User: The target is a four helix bundle protein from Bacteroidota, possibly a single domain of it: MTASCFEELEIWKRSREIVKNIYLDFSEIKDFEFRNQIYSTGYSIMNNISEGFGRESKKEFIRFLDFSKGSSWEDKNMYYIAEVVGYIDSEIAKKRREACEFEKNSIAKLMGYLKPTNK

The starting design is a 76-residue minibinder: MTLEEAKKKAEKMNVPELLDFYEELMMAGASKRIPNTVYLAIEAKSANLPKATKKEISDRVDEIDDEAEEKARKAQ

Predicted structure:
């Protein structure tokens, strides 16, 4: 791993865009329970990347990345919910889910890089 | 269970109870936000424990993570 700070990580940069888009998509809706949950999911993606990067061990970094990966997957599902209930345009929701999946896959790739190779 | 319910439950638990709760959540595999919260509670409540005890707790968390990963792999 060659990054000197978490701001250099592509997964962190993408998590920032994910959070921005969640606010863009849902800041005006009145379903506050849905909004609070998807905001929390977005925060979880971004915060776990930065917190994991600050840990001294690769094992801990991987643990926090796994939390972030899980939240990326949850965010994708919430964009299905938003579409089903009519809070967001179907075309926009599809683009948002693609971004969530790309983030999840990118986090998984970094996790694989950090894990020790077999023997 | 909601994230807020999990936070309230974790506040009432000691470290052995939190480790059991973390294991249950990780093996269930549904949401990572709840086991994330429980892990942070484990850290907070173990902060002032002796170094050897903290290592035992860390090793147990690592074991739980490995078990959950193995279960997920076998389910494929």
């Amino acid at each position: 791993m060659t990054a000197s700070c978490f701001e250099e990580l592509e997964i962190w940069k993408r998590s920032r865009e994910i959070v921005k888009n969640i606010y863009l998509d849902f800041s005006e809706i009145k379903d506050f329970e849905f909004r609070n949950q998807i905001y929390s999911t977005g925060y979880s993606i971004m915060n776990n990347i930065s917190e994991g990067f600050g840990r001294e061990s690769k094992k801990e970094f991987i643990r926090f990345l796994d939390f972030s990966k899980g939240s990326s997957w949850e965010d994708k599902n919430m964009y299905y919910i938003a579409e089903v209930v009519g809070y967001i345009d179907s075309e926009i929701a599809k683009k948002r889910r693609e971004a969530c999946e790309f983030e999840k896959n990118s986090i998984a790739k970094l996790m694989g890089y950090l894990k020790p190779t077999n023997k | 269970m909601t994230l807020e319910e999990a936070k309230k439950k974790a506040e009432k638990m000691n470290v052995p109870e939190l480790l059991d709760f973390y294991e249950e959540l990780m093996m269930a595999g549904a949401s990572k936000r709840i086991p994330n919260t429980v892990y942070l509670a484990i850290e907070a409540k173990s902060a002032n424990l002796p170094k050897a005890t903290k290592k035992e707790i860390s090793d147990r968390v690592d074991e739980i993570d490995d078990e959950a990963e193995e279960k997920a792999r076998k389910a494929q």

What is the site like?

Model: It is mostly helical. The target's Phe64 and Phe67 form an aromatic patch, bordered by polar Ser44 and Asn48 and charged residues including Arg55, Lys59, Arg63 and Glu74. The binder meets it with helices 3 and 4. All structures and outcomes here are computed predictions, not assay results. Each variant is compared with the template, the best design so far.

User: Is the effect of Arg33→Phe with Asp62→Asn on affinity positive, negative, or null?

Model: Strongly negative, as predicted. On helix 3, Arg33 hydrogen-bonds to target Ser40 and pairs with Glu74, while phenylalanine only rests against Thr41 and Glu74. On helix 4, Asn62 reduces a salt bridge with target Arg63 to a hydrogen bond. Either lost charge could be responsible.

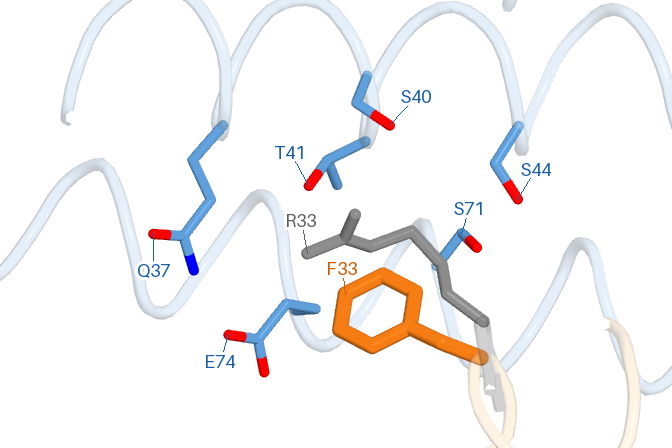
Arg33→Phe, with the old side chain gray, the new one orange, and target residues including Ser40, Thr41 and Glu74 blue. In every panel, a dashed line is a polar contact in that particular model; only those that persist from model to model count as bonds in the text.

User: Is the Lys32→Tyr, Pro35→Asp variant an improvement over the template?

Model: No, it's a large predicted step backward. Lys32 on helix 3 forms a salt bridge with target Asp66 and lies against Phe67 and Gly70, while the binder's Pro35 grazes Phe67. The variant cannot be placed reliably, so its contacts are unknown.

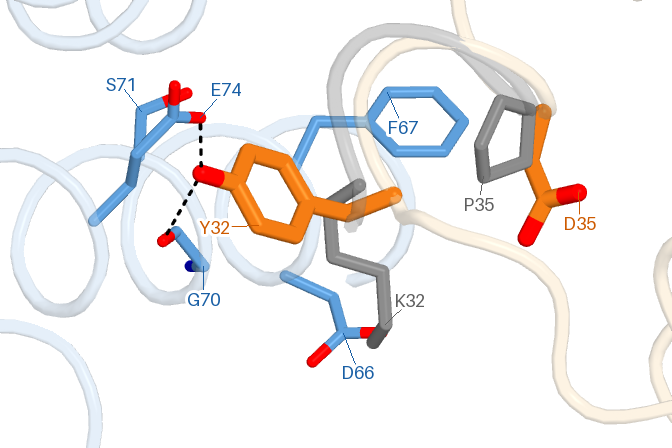
Lys32→Tyr and Pro35→Asp near target Asp66, Phe67 and Gly70.

User: Is binding better after Lys32→Arg and Glu43→Ala, or not?

Model: It's predicted to be much worse, with no dependable binding arrangement. Arginine keeps the positive charge, but alanine cannot replace the salt bridge from Glu43, on helix 3, to target Arg55. That may contribute.

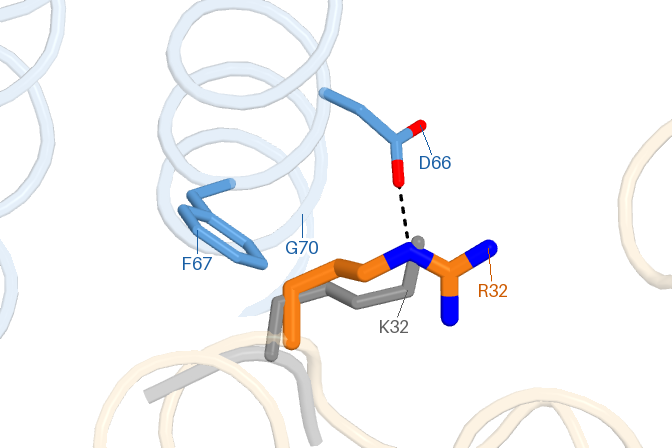
Lys32→Arg beside target Asp66, Phe67 and Gly70.

User: Explain what Lys32→Arg with Asn36→Trp does to binding.

Model: It severely impairs modelled binding. Asn36 on helix 3 hydrogen-bonds to target Asn48 and touches Phe67. Tryptophan may be too bulky there, although the variant's placement is uncertain and Arg32 could share the blame.

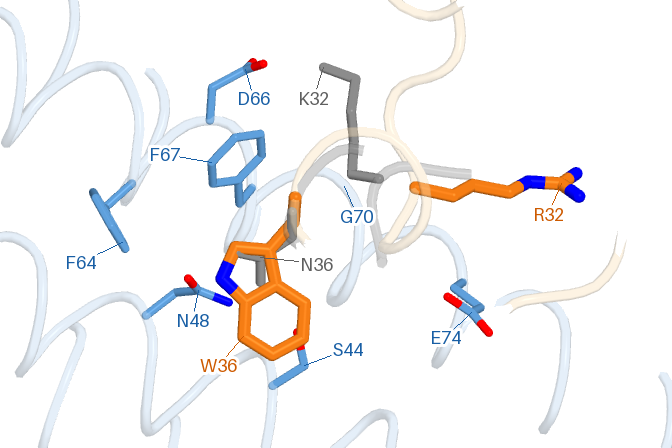
Asn36→Trp and Lys32→Arg with target Asn48, Asp66 and Phe67.

User: What is the effect of Asn36→Val with Tyr39→Lys on affinity?

Model: The computed effect is sharply negative, and no trustworthy complex emerges. Tyr39 on helix 3 nestles against target Arg63, Phe64 and Phe67 and hydrogen-bonds to Glu60. Lysine probably suits that patch poorly, and valine's side chain cannot hydrogen-bond to target Asn48.

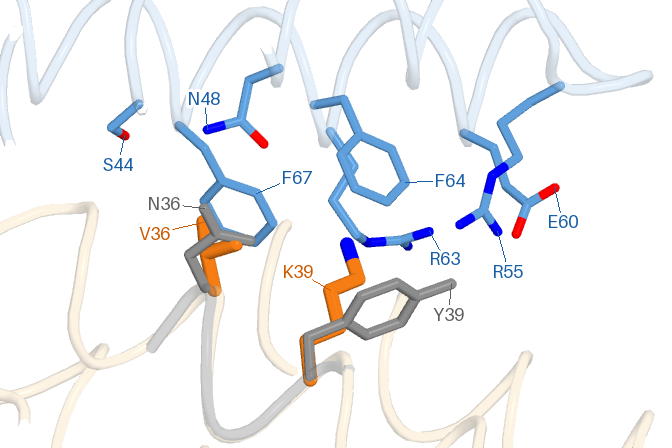
Tyr39→Lys and Asn36→Val, overlaid on the template's pose, near target Asn48, Arg63, Phe64 and Phe67.

User: Does Leu40→Phe with Glu69→Val improve on the template?

Model: No, predicted binding falls far behind. Leu40 on helix 3 contacts target Phe64, and Glu69 on helix 4 pairs with target Lys115. Valine forfeits that charge, and without a credible pose the phenylalanine's fit cannot be judged.

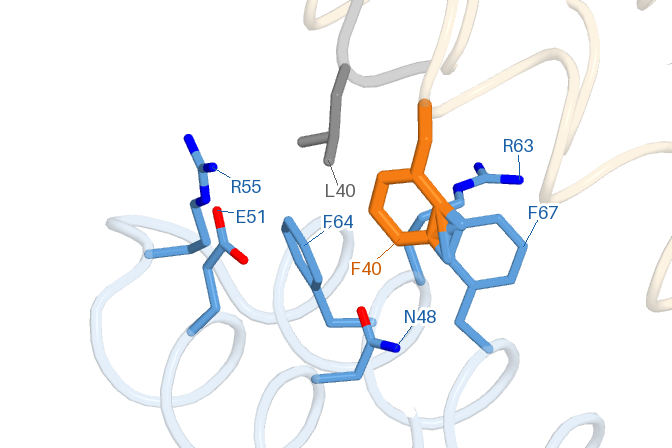
Leu40→Phe near target Asn48, Glu51 and Phe64.

User: Is binding better after Ser31→Lys and Asp66→Glu?

Model: Not better; it's predicted to be about the same. In a binder loop, Lys31 leans on target Glu74, which serine only brushed. On helix 4, Glu66 loses the salt bridge to target Lys59, but the binder's Asp62 picks one up, perhaps compensating. The starting design remains the template.

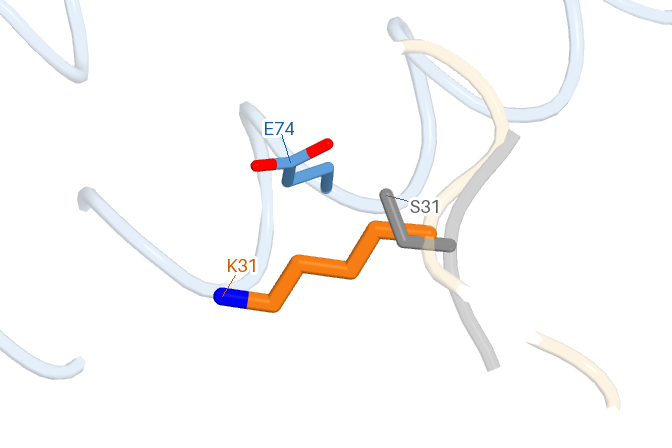
Ser31→Lys beside target Glu74.

User: Explain what Arg33→Tyr with Asn36→Trp does.

Model: It greatly impairs expected binding. The original side chains make polar contacts with target Ser40, Glu74 and Asn48. Large rings plausibly disrupt these, though the new geometry is unresolved.

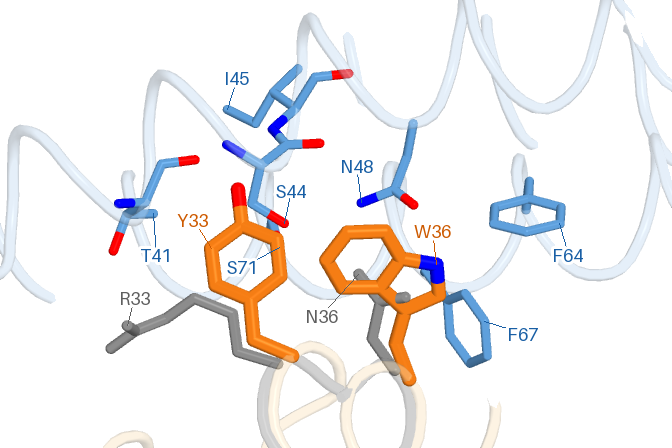
Arg33→Tyr and Asn36→Trp, overlaid on the template's pose, near target Thr41, Ser44, Asn48 and Phe67.

User: Is Arg33→Asn with Asn36→Gln positive, negative, or null for affinity?

Model: Negative, in the prediction. Gln36 preserves the contacts with target Asn48 and Phe67, whereas the short Asn33 makes no lasting contact. That points to the missing arginine, without isolating it.

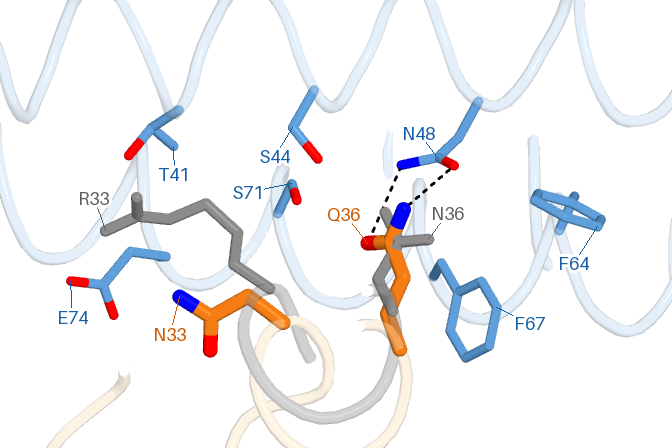
Asn36→Gln and Arg33→Asn with target Asn48, Phe67 and Glu74.

User: Is the Asn36→Glu, Val61→Ala variant an improvement?

Model: Yes, a predicted improvement. Glu36 retains target Asn48 and Phe67 and adds a hydrogen bond to Ser44, plausibly through its longer reach. Ala61 on helix 4 largely withdraws from target Arg63, which gains contacts with the binder's Tyr39 and Asp65. Arg33 loses its salt bridge to target Glu74. Either substitution could explain the gain, and both enter the template.

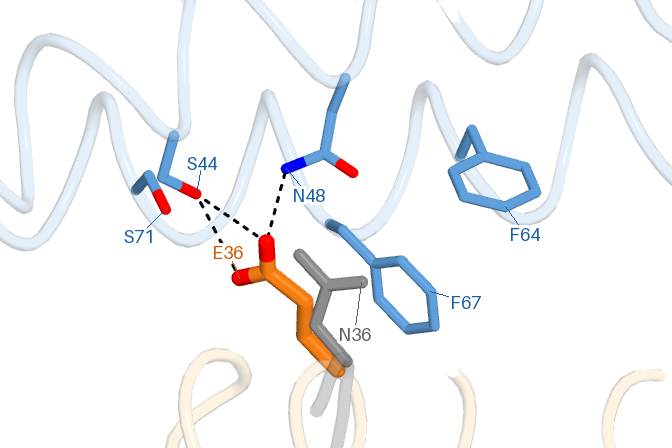
Asn36→Glu with target Ser44, Asn48 and Phe67.

User: Is binding better after Lys32→Met and Pro35→Ala, or not?

Model: Better, yes, as modelled. Met32 gives up the salt bridge to target Asp66 but lies against Asp66, Phe67 and Gly70, suggesting that a flexible nonpolar chain suits this surface. Ala35, like proline, only skims target Phe67. Arg33 regains its bridge to target Glu74, and Ala61's backbone hydrogen-bonds to target Arg63. Both substitutions are kept.

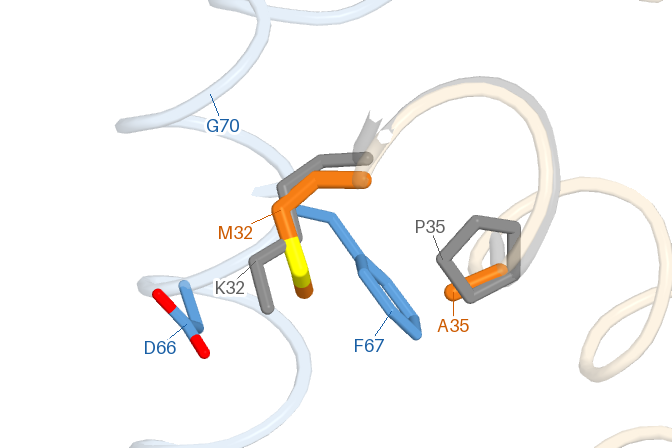
Lys32→Met and Pro35→Ala beside target Asp66, Phe67 and Gly70.

User: Explain what Ala35→Tyr with Ser58→His does to binding.

Model: It badly impairs predicted binding. Tyr35 still hardly reaches target Phe67, and His58 on helix 4 hydrogen-bonds to target Glu60 just as serine does. The contacts don't explain the drop.

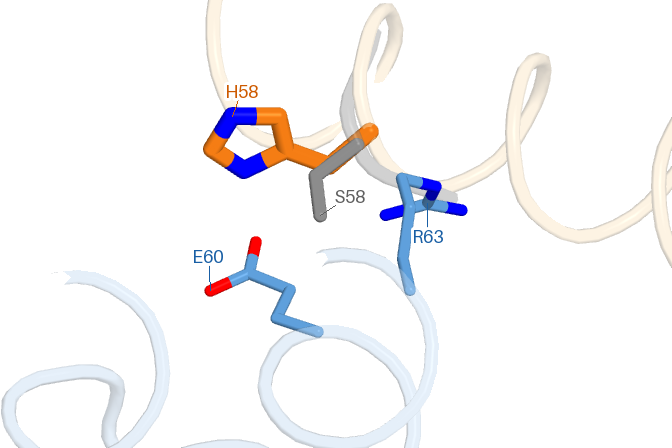
Ser58→His near target Glu60 and Arg63.

User: Which way does Glu43→Lys with Asp65→Glu move affinity?

Model: The computed effect is strongly negative. Lys43 pairs with target Glu60, replacing glutamate's bridge to Arg55. Glu65 on helix 4 stays paired with target Arg63, but that arginine loses its polar bonds to the binder's Tyr39, Ala61 and Asp62. Disturbing either arginine may be costly.

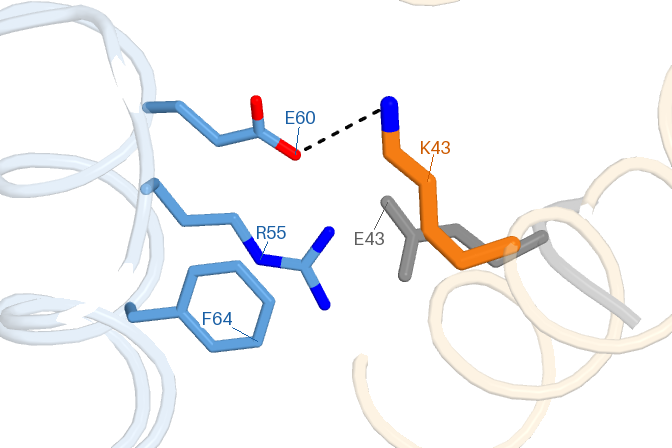
Glu43→Lys with target Arg55, Glu60 and Phe64.

User: Is Arg33→Asn with Glu36→Asp an improvement over the template?

Model: No, it's a major predicted setback, with no convincing pose. Both side chains get shorter, and may no longer reach target Ser40, Thr41 and Glu74 from position 33, or Ser44 and Asn48 from position 36.

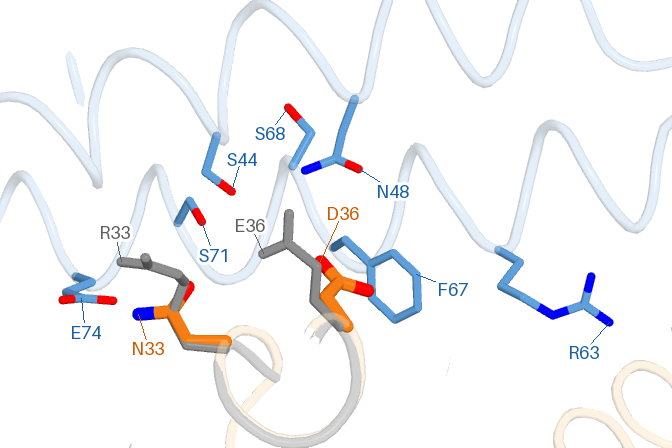
Glu36→Asp and Arg33→Asn, overlaid on the template's pose, near target Ser44, Asn48 and Glu74.

User: Is binding better after Leu40→Tyr and Asn48→Gly in the binder?

Model: Yes, predicted binding is better. The template's Leu40 only brushes target Phe64, while tyrosine packs against it and hydrogen-bonds to target Asn48. The binder's own residue 48, in a loop, has no stable target contact before or after. Tyrosine seems the likelier cause, though a loop effect is possible. Both carry forward.

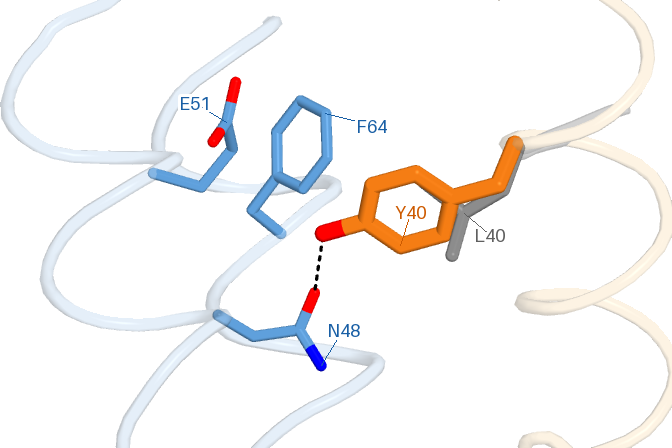
Leu40→Tyr with target Asn48, Glu51 and Phe64.

User: What does Arg33→Thr with Ala61→Gln do to binding?

Model: It greatly weakens modelled binding. Thr33 hydrogen-bonds to target Ser71 and Glu74, but lacks arginine's salt bridge and its bonds to target Ser40 and Thr41. Gln61 remains at the fringe of target Arg63. Lost reach and charge at position 33 are a plausible cause.

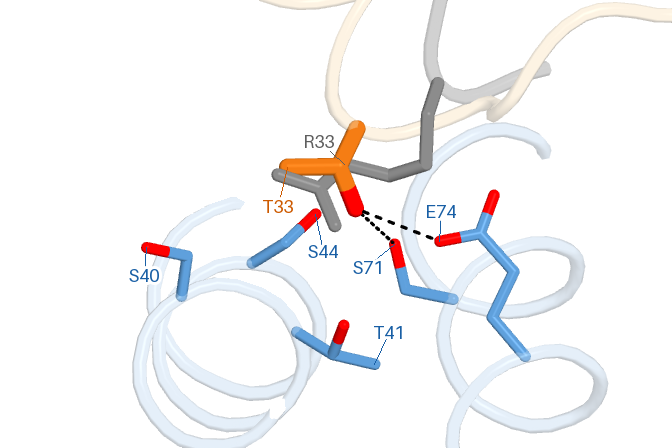
Arg33→Thr among target Ser40, Thr41, Ser71 and Glu74.

User: Is the effect of Tyr40→Asn with Asp66→Thr positive, negative, or null?

Model: Very negative for predicted affinity. Asn40 loses hold of target Asn48 and Phe64, and neutral Thr66 cannot form the salt bridge to target Lys59. Either loss could matter.

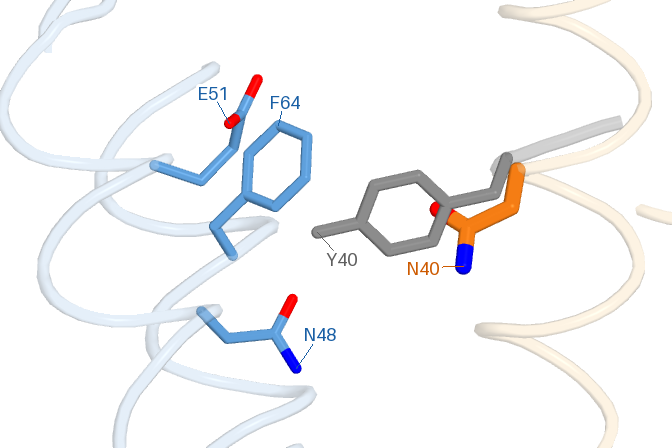
Tyr40→Asn near target Asn48, Glu51 and Phe64.

User: Is the Met32→Lys, Glu36→Asn variant an improvement?

Model: No, expected binding takes a large step backward. Lys32 recovers the bridge to target Asp66 but loses packing against Phe67, and Asn36 drops the hydrogen bond to target Ser44. Since the binder's Ala35 and Ala61 remain, at least one of Met32 and Glu36 appears important.

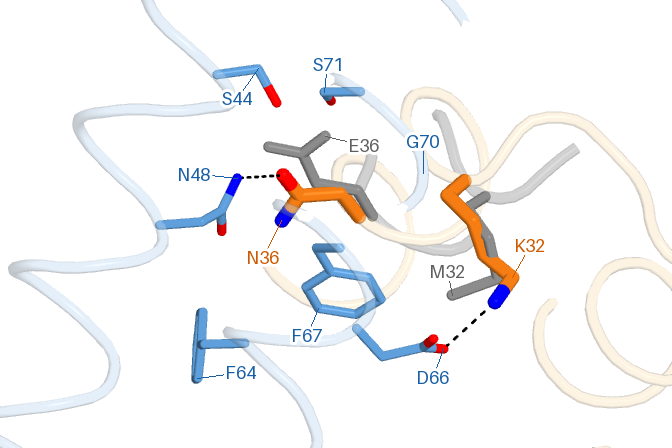
Glu36→Asn and Met32→Lys with target Ser44, Asn48, Asp66 and Phe67.

User: Which design is best overall?

Model: The one carrying Lys32→Met, Pro35→Ala, Asn36→Glu, Leu40→Tyr, Asn48→Gly and Val61→Ala. It is predicted to bind far better than the start, with a confidently modelled interface. Its sequence is: MTLEEAKKKAEKMNVPELLDFYEELMMAGASMRIAETVYYAIEAKSAGLPKATKKEISDRADEIDDEAEEKARKAQ

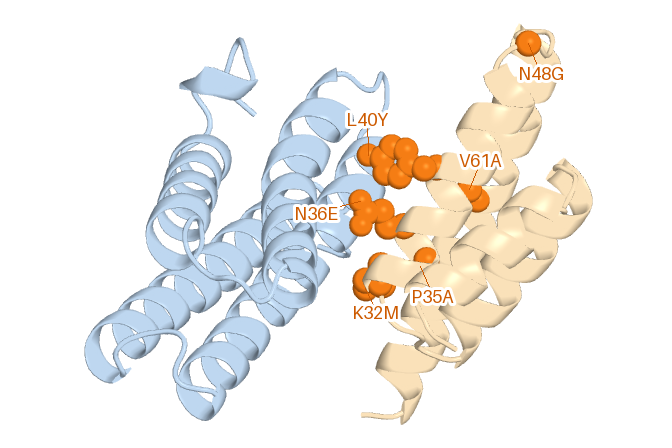
The whole final complex, with the target pale blue, the binder pale orange, and side chains that differ from the start as orange spheres.

User: What does this target want from a binder?

Model: The predictions favor a helix 3 that covers the target's Phe64 and Phe67 while bonding to their polar neighbors. That means flexible, nonpolar Met32, aromatic Tyr39 and Tyr40 with hydrogen bonds to target Arg63 and Asn48 respectively, and Glu36 reaching target Ser44 and Asn48. Position 33 favors long, positive arginine facing target Ser40, Thr41 and Glu74, and every variant replacing it fares worse.

Around this core, they favor acidic binder residues opposite basic target ones: Glu43 with Arg55, Asp62 and Asp65 with Arg63, Asp66 with Lys59, and Glu69 with Lys115. The binder's Asp66 bridge seems dispensable when Asp62 takes over.

Because the substitutions come in pairs, individual rules are inferences. With that caution, the predictions argue against tryptophan at binder position 36, replacing either interface tyrosine with a nonaromatic polar residue, and neutralizing or reversing the acidic side chains that face the target's arginines and lysines.